# Tuning a nanobody against an Aliiruegeria monooxygenase

A glutamine on a helix sits at the heart of this site, within reach of all three binding loops of a nanobody. It belongs to the target, antibiotic biosynthesis monooxygenase from Aliiruegeria. Every structure and outcome here is computed, and none comes from an assay.

Target sequence: MKPPVYSLVDFKVRTEKLGYARRRMRKAEQFARSKPGVLQFHFLQDHADPTVFTGYGIFASNDDLDSYRSSMQEMSENDSEFNDMLDPKLPMSVRVLDRI

Starting nanobody: QVQLVESGGGLVQVGGSLRLSCVVSGSIFLFGNVGWYRQAPGKRREMVADIKVNGRANYAGSVKGRFTISRDNAKKTSYLQMNNVKPEDTGVYYCRLGFGRTYWGQGTQVTVSS

Structure prediction before any mutation:
Amino acid sequence: MKPPVYSLVDFKVRTEKLGYARRRMRKAEQFARSKPGVLQFHFLQDHADPTVFTGYGIFASNDDLDSYRSSMQEMSENDSEFNDMLDPKLPMSVRVLDRI
Amino acid sequence: QVQLVESGGGLVQVGGSLRLSCVVSGSIFLFGNVGWYRQAPGKRREMVADIKVNGRANYAGSVKGRFTISRDNAKKTSYLQMNNVKPEDTGVYYCRLGFGRTYWGQGTQVTVSS
């Protein structure tokens, strides 16, 4: 059995899209938590800059992380505004981490 | 500002091999399906191969068994290994990334000579 995998995804939401983004992310969070192999998932808002967010996830394996990402890709095809809310001033960044 | 940069094209003899690369400038790569398309003179752009986020690959019938698509998440790069190339493989090869929107590279020329 593979050790758990941690993922941090940082991104910025355009100010005019904040209302939509917060509602959408709460929905996406519930969707993520319903998937097999997603041990924990939260969308978090930066304390100092309300336009900056982190997707924090713990996955049972790298395969489960990949499956989660595939689900997000499929969701993006069904909701073009989801991708349009992203602010390119802070490009999406991803860190995949192992627990010490 | 997602950029896709293809490389590795050039002149290759019939029956030879060539490896194309598509480097994506951003972590959005990790959430996107990657496709390789080609366009020969006078023809429509056609799908050659694609690879999903989860690594599942699909191929056009004309290249199945000869071409292999792969992705390297650490390098944010997709590869198209072209083996046993034929004259009909000549064309401009384009990389496509799909996440919400479609992003295209500039293309790289592959010319198969006898």

Numbering is sequential along each chain and follows no antibody scheme. That glutamine, target Gln73, meets the binder's Asn33 in CDR1, Val53 in CDR2, and Gly98 and Phe99 in CDR3. Each mutant is made from the best design so far and compared with it, and only improvements are carried forward.

## S27V/N54T

Q: What does S27V/N54T do in CDR1 and CDR2?

A: It is predicted to impair binding, and no reliable pose emerges. Ser27 originally rests against target Met92, Ser93 and Val94, while Asn54 grazes target Ser70. Branched side chains may fit poorly, but either mutation could be responsible.

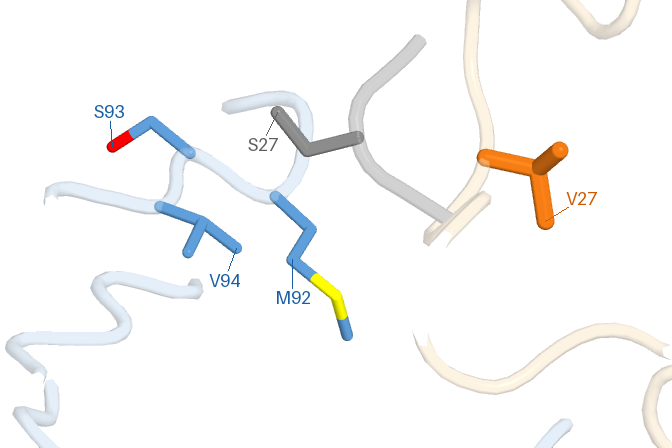
S27V is laid onto the earlier pose, with the old side chain gray, the new one orange, and target Met92, Ser93 and Val94 blue. Throughout, dashed lines are the polar contacts of just the one model drawn; some don't hold up in repeat predictions, and the text doesn't count them.

## I28L/G32A

Q: How does I28L/G32A in CDR1 fare?

A: Computed binding goes up, and both mutations are kept. Ile28 only brushes target Asn83 and Met92, whereas Leu28 settles against Met92, a suitably nonpolar partner. Ala32, like the glycine, scarcely reaches target Gln73. Better packing is a plausible cause, though neither mutation is isolated.

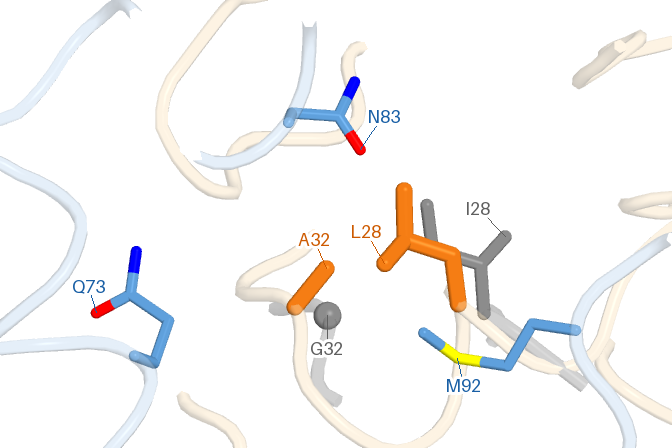
I28L/G32A is shown with target Gln73, Asn83 and Met92.

## L30M/F31I

Q: What follows from L30M/F31I, also in CDR1?

A: It is expected to reduce affinity greatly. Leu30 lies against target Arg69 and Val94, and Phe31 against target Val9, Arg69 and Met92. The mutant cannot be placed confidently. Both replacements are hydrophobic, suggesting that this patch also selects for shape.

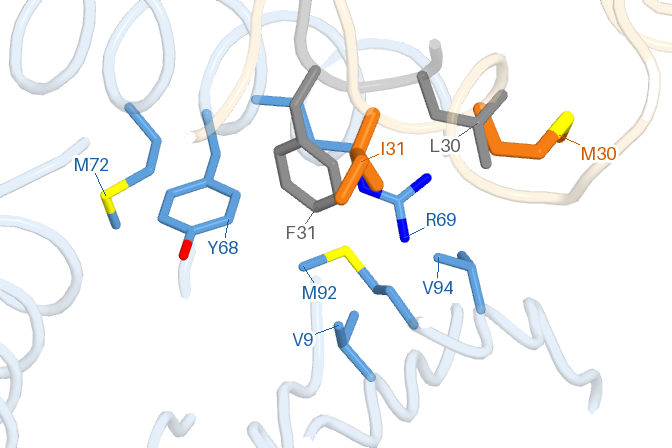
L30M/F31I is shown with target Val9, Arg69, Met92 and Val94.

## L28G/N54L

Q: What happens with L28G/N54L in CDR1 and CDR2?

A: Computed binding goes down sharply, leaving the pose uncertain. Glycine removes the side chain that meets target Met92, and leucine replaces the polar Asn54, which now has a backbone hydrogen bond with target Ser70. Either change might matter.

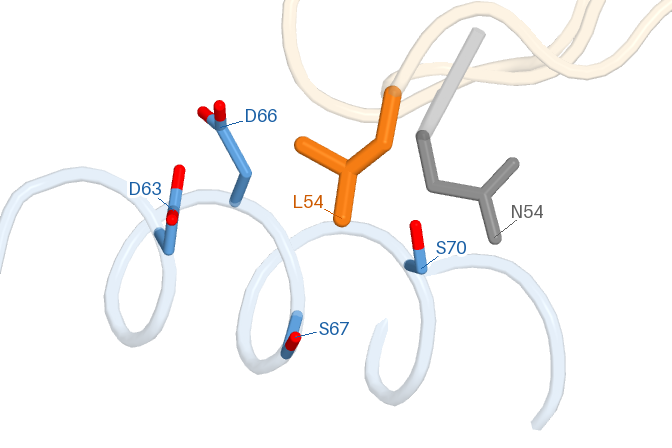
N54L is overlaid on the earlier pose near target Asp66, Ser67 and Ser70.

## S27G/G100E

Q: What is the effect of S27G/G100E in CDR1 and CDR3?

A: It is predicted to impair binding severely, with no dependable pose. Gly27 lacks the side chain to nestle against target Met92, Ser93 and Val94. Glutamate may crowd the spot where Gly100 makes a backbone hydrogen bond with target Ser76, or be repelled by target Glu77 and Asp79.

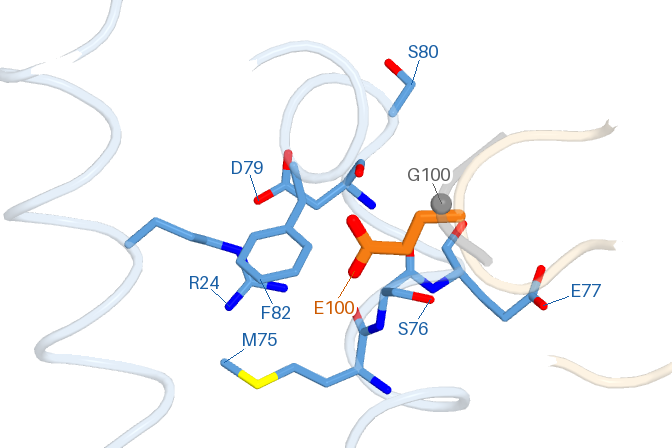
G100E is overlaid on the earlier pose near target Ser76, Glu77 and Asp79.

## L28F/F31L

Q: What if L28F/F31L moves the aromatic ring along CDR1?

A: Computed binding falls steeply, and the pose is unresolved. Leu28 ordinarily touches target Met92, and Phe31 target Val9, Arg69 and Met92. The loop's composition is unchanged, so the placement of its bulk appears to matter.

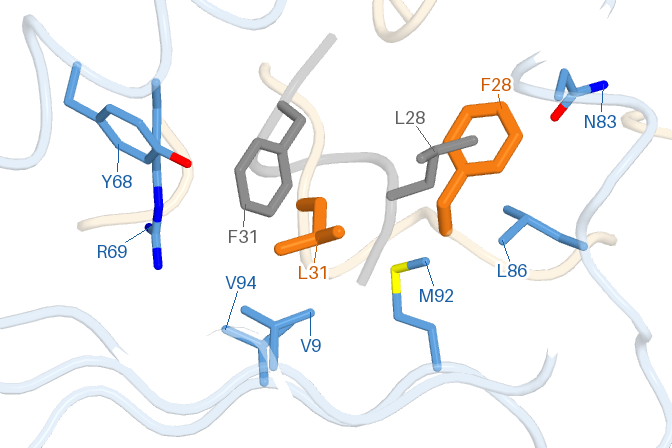
L28F/F31L is shown with target Val9, Arg69, Leu86 and Met92.

## L30F/F99L

Q: How does L30F/F99L in CDR1 and CDR3 compare?

A: It is expected to reduce affinity substantially, and yields no trustworthy pose. A ring may be too bulky where Leu30 meets target Arg69 and Val94. Equally, leucine may fail to reproduce Phe99's broad contact with target Gln73, Ser76 and Phe82.

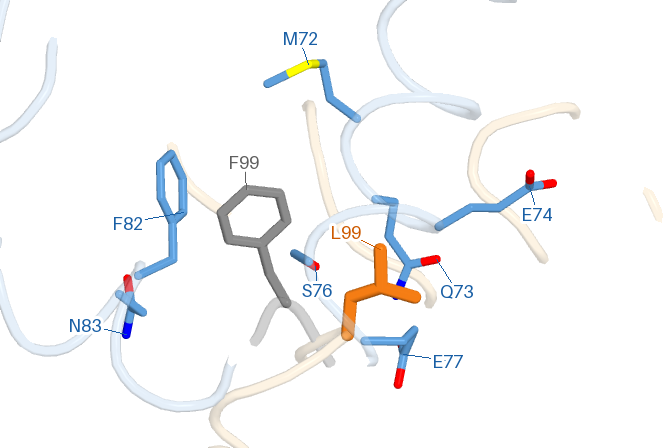
F99L is overlaid on the earlier pose near target Gln73, Ser76 and Phe82.

## V53A

Q: What comes of shortening a CDR2 side chain with V53A?

A: Computed binding goes down sharply in this design. Val53 leans on target Arg69, Ser70 and Gln73, and alanine offers the helix less surface. With no reliable pose for the mutant, however, the cause remains unclear.

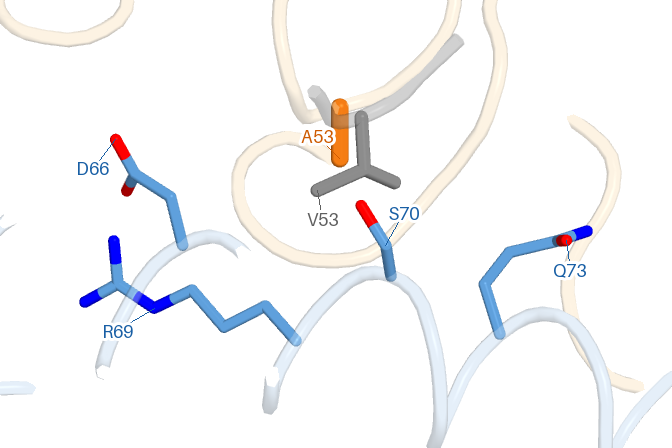
V53A is overlaid on the earlier pose near target Arg69, Ser70 and Gln73.

## A32I/Y103F

Q: What does A32I/Y103F do in CDR1 and CDR3?

A: It is predicted to impair binding greatly, and its placement is uncertain. Phenylalanine lacks the hydroxyl through which Tyr103 hydrogen-bonds to target Asn83. Isoleucine adds bulk where Ala32 just reaches target Gln73, so crowding could also contribute.

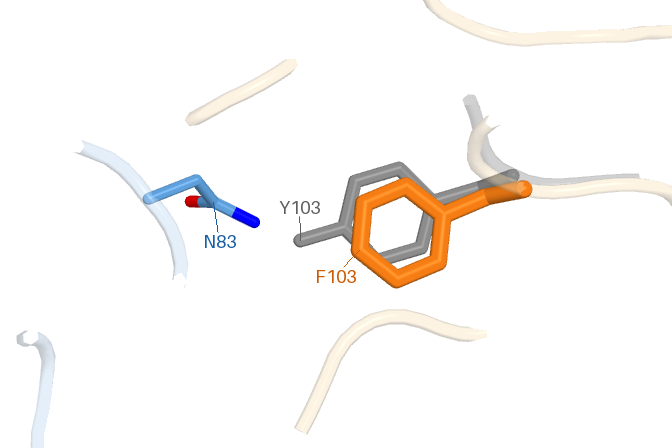
Y103F is overlaid on the earlier pose beside target Asn83.

## N54Y

Q: How does the single CDR2 mutation N54Y fare?

A: It is expected to reduce affinity sharply, and no convincing pose is found. Asn54 has a backbone hydrogen bond with target Ser70, and a large aromatic ring may prevent that close approach to the helix.

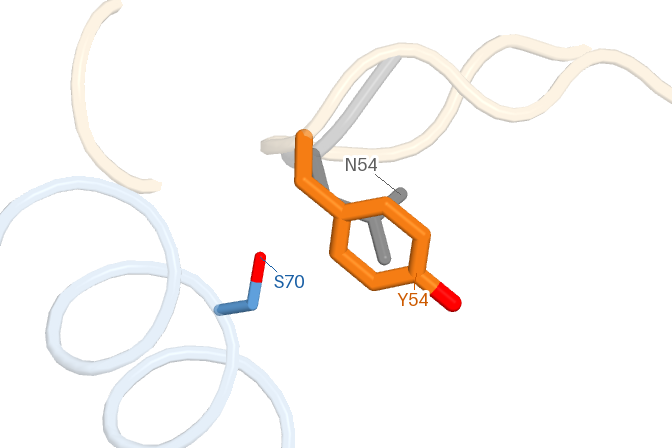
N54Y is overlaid on the earlier pose beside target Ser70.

## F99Y

Q: What happens when F99Y adds a hydroxyl in CDR3?

A: Computed binding drops a long way, with no settled pose. Phe99 fits among target Gln73, Ser76 and Phe82, where there may be neither room nor a hydrogen-bond partner for a polar group at the ring's tip.

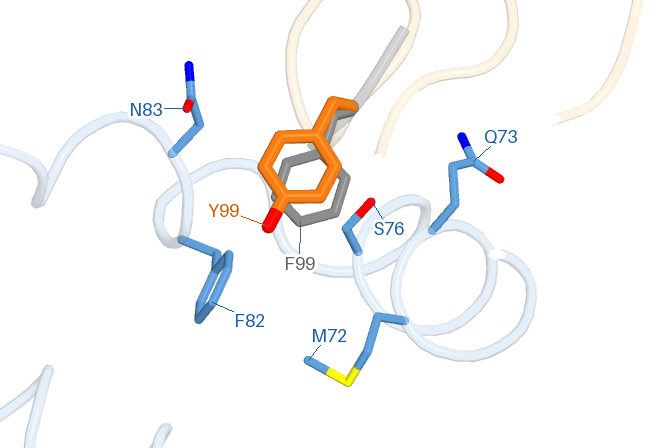
F99Y is overlaid on the earlier pose near target Met72, Gln73, Ser76 and Phe82.

## S27V/Y103G

Q: What results from S27V/Y103G in CDR1 and CDR3?

A: The pair is predicted to impair binding severely, and the mutant cannot be positioned reliably. Glycine removes the side chain that hydrogen-bonds to target Asn83, while valine may sit awkwardly against target Met92, Ser93 and Val94.

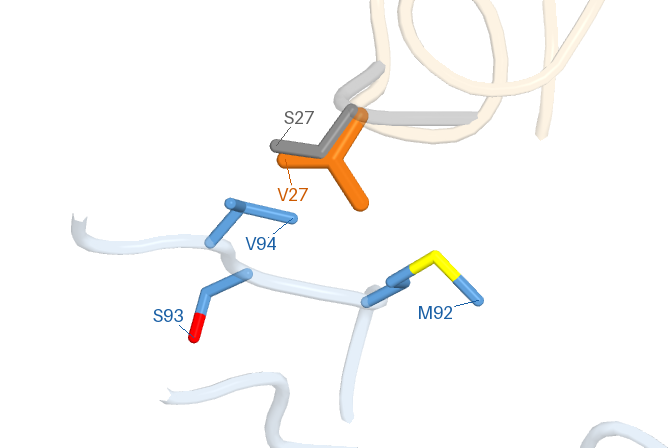
S27V is overlaid on the earlier pose near target Met92, Ser93 and Val94.

## G98K/R101G

Q: What if G98K/R101G shifts a positive charge along CDR3?

A: It is expected to enhance affinity, and both mutations are carried forward. Lys98 keeps glycine's backbone hydrogen bond with target Gln73. Arg101's packing against target Asn83 and salt bridge with target Asp84 give way to a backbone hydrogen bond between Gly101 and that asparagine.

Nearby, Phe99 gains contact with target Met72, and Gly100 loses a hydrogen bond to target Ser76. The loop may seat better overall, but neither mutation can be credited alone.

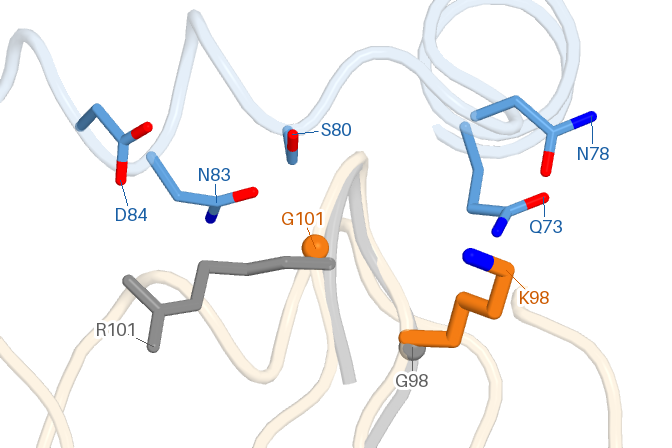
G98K/R101G is shown with target Gln73, Asn83 and Asp84.

## L28I

Q: What does restoring CDR1's isoleucine with L28I do?

A: Computed binding is about unchanged, so Leu28 stays. Ile28 only skims target Leu86 and Met92, where leucine sits firmly against the methionine. Phe31 gains contact with target Tyr68, while Phe99 and Tyr103 lose their hydrogen bonds to target Asn83, and Tyr103 its packing there. These shifts may offset one another.

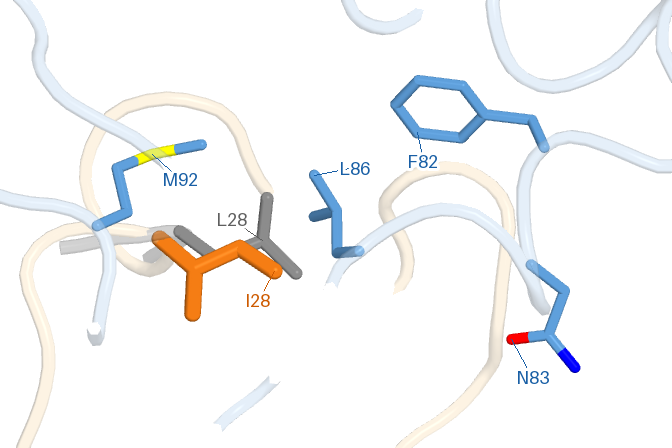
L28I is shown with target Asn83, Leu86 and Met92.

## F99E/G100Q

Q: How does F99E/G100Q in CDR3 turn out?

A: It is predicted to impair binding greatly, leaving no credible pose. Phe99 lies among target Met72, Gln73, Ser76 and Phe82, a partly nonpolar setting that probably disfavors a charge. Glutamine could also disturb Gly100's remaining backbone-to-backbone hydrogen bond with target Ser76.

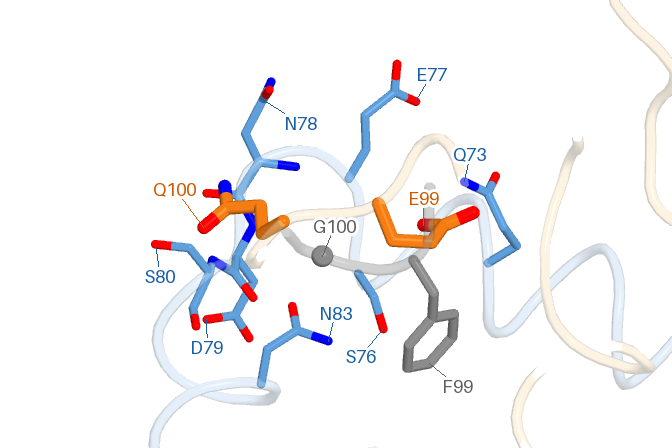
F99E/G100Q is overlaid on the earlier pose near target Gln73, Ser76, Glu77 and Asn83.

## L28I/L30G

Q: What is the effect of L28I/L30G in CDR1?

A: Computed binding goes down steeply, and the pose becomes uncertain. L28I alone makes little difference in this same background, which points to L30G. Glycine removes the packing against target Arg69 and Val94 and may loosen the loop.

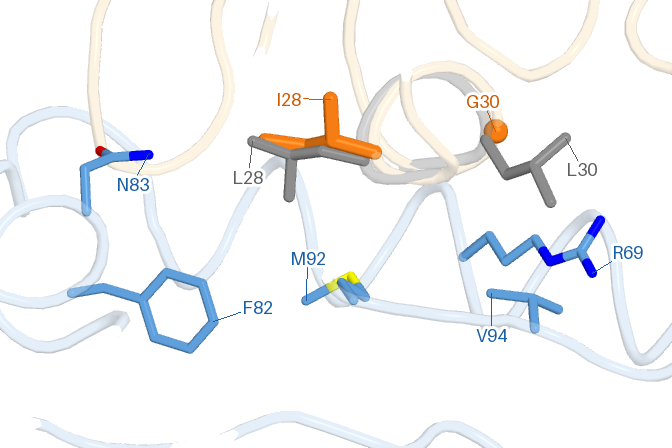
L28I/L30G is overlaid on the earlier pose near target Arg69, Met92 and Val94.

## V53A in the G98K/R101G background

Q: What does V53A in CDR2 do now that the design carries G98K/R101G?

A: It is predicted to improve binding, and it is kept. Ala53 still touches target Arg69, but trades valine's packing against target Ser70 and Gln73 for a backbone hydrogen bond with Ser70. Binder Lys52 gains a salt bridge with target Glu74, and Asn54 settles against target Asp66 and Ser70, although Asn33 loses its hydrogen bond to target Gln73.

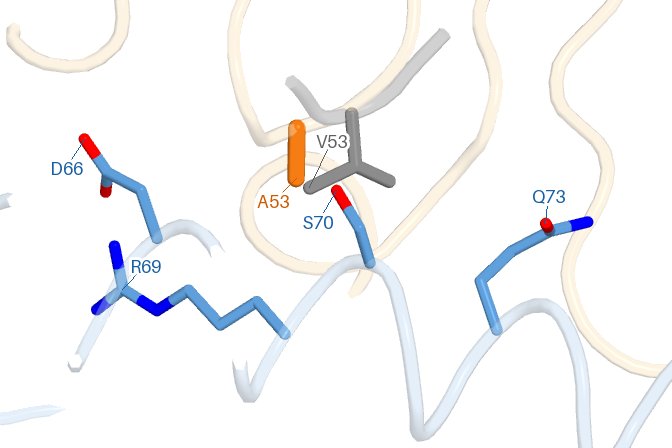
V53A is shown with target Asp66, Arg69, Ser70 and Gln73.

## I28L/G32A/V53A/G98K/R101G

This combination is the best design overall. It is predicted to bind far better than the starting nanobody, and its interface is modelled with confidence.

Final sequence: QVQLVESGGGLVQVGGSLRLSCVVSGSLFLFANVGWYRQAPGKRREMVADIKANGRANYAGSVKGRFTISRDNAKKTSYLQMNNVKPEDTGVYYCRLKFGGTYWGQGTQVTVSS

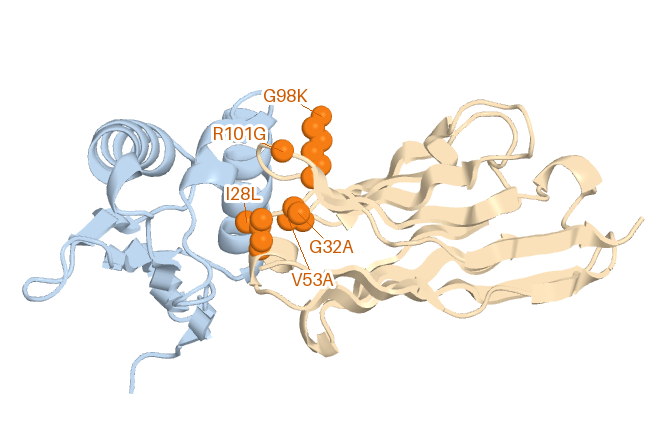
The whole final complex shows the target in pale blue and the binder in pale orange, with side chains that differ from the start as orange spheres.

## What this target wants from a binder

The predictions favor hydrophobic side chains of particular shapes: Leu30 against target Arg69 and Val94, Phe31 against target Tyr68 and Arg69, and Phe99 among target Met72, Gln73, Ser76 and Phe82. The evidence is most direct at position 99, where even tyrosine fares poorly. Position 28 accepts leucine or isoleucine.

Around this core, they favor polar partners: Ser27 for the backbone of target Met92, Lys52 for target Glu74, Asn54 for target Ser70, and Tyr103 for target Asn83. Binder positions 98 and 101 contribute backbone hydrogen bonds with target Gln73 and Asn83.

The predictions argue against reshaping the hydrophobic core, putting a large ring at position 54 and, on evidence from paired mutations only, replacing Ser27, Gly100 or Tyr103. Position 53 depends on context: valine is favored without G98K/R101G and alanine with it, perhaps because a reseated CDR3 lets the smaller residue draw CDR2 closer to the helix.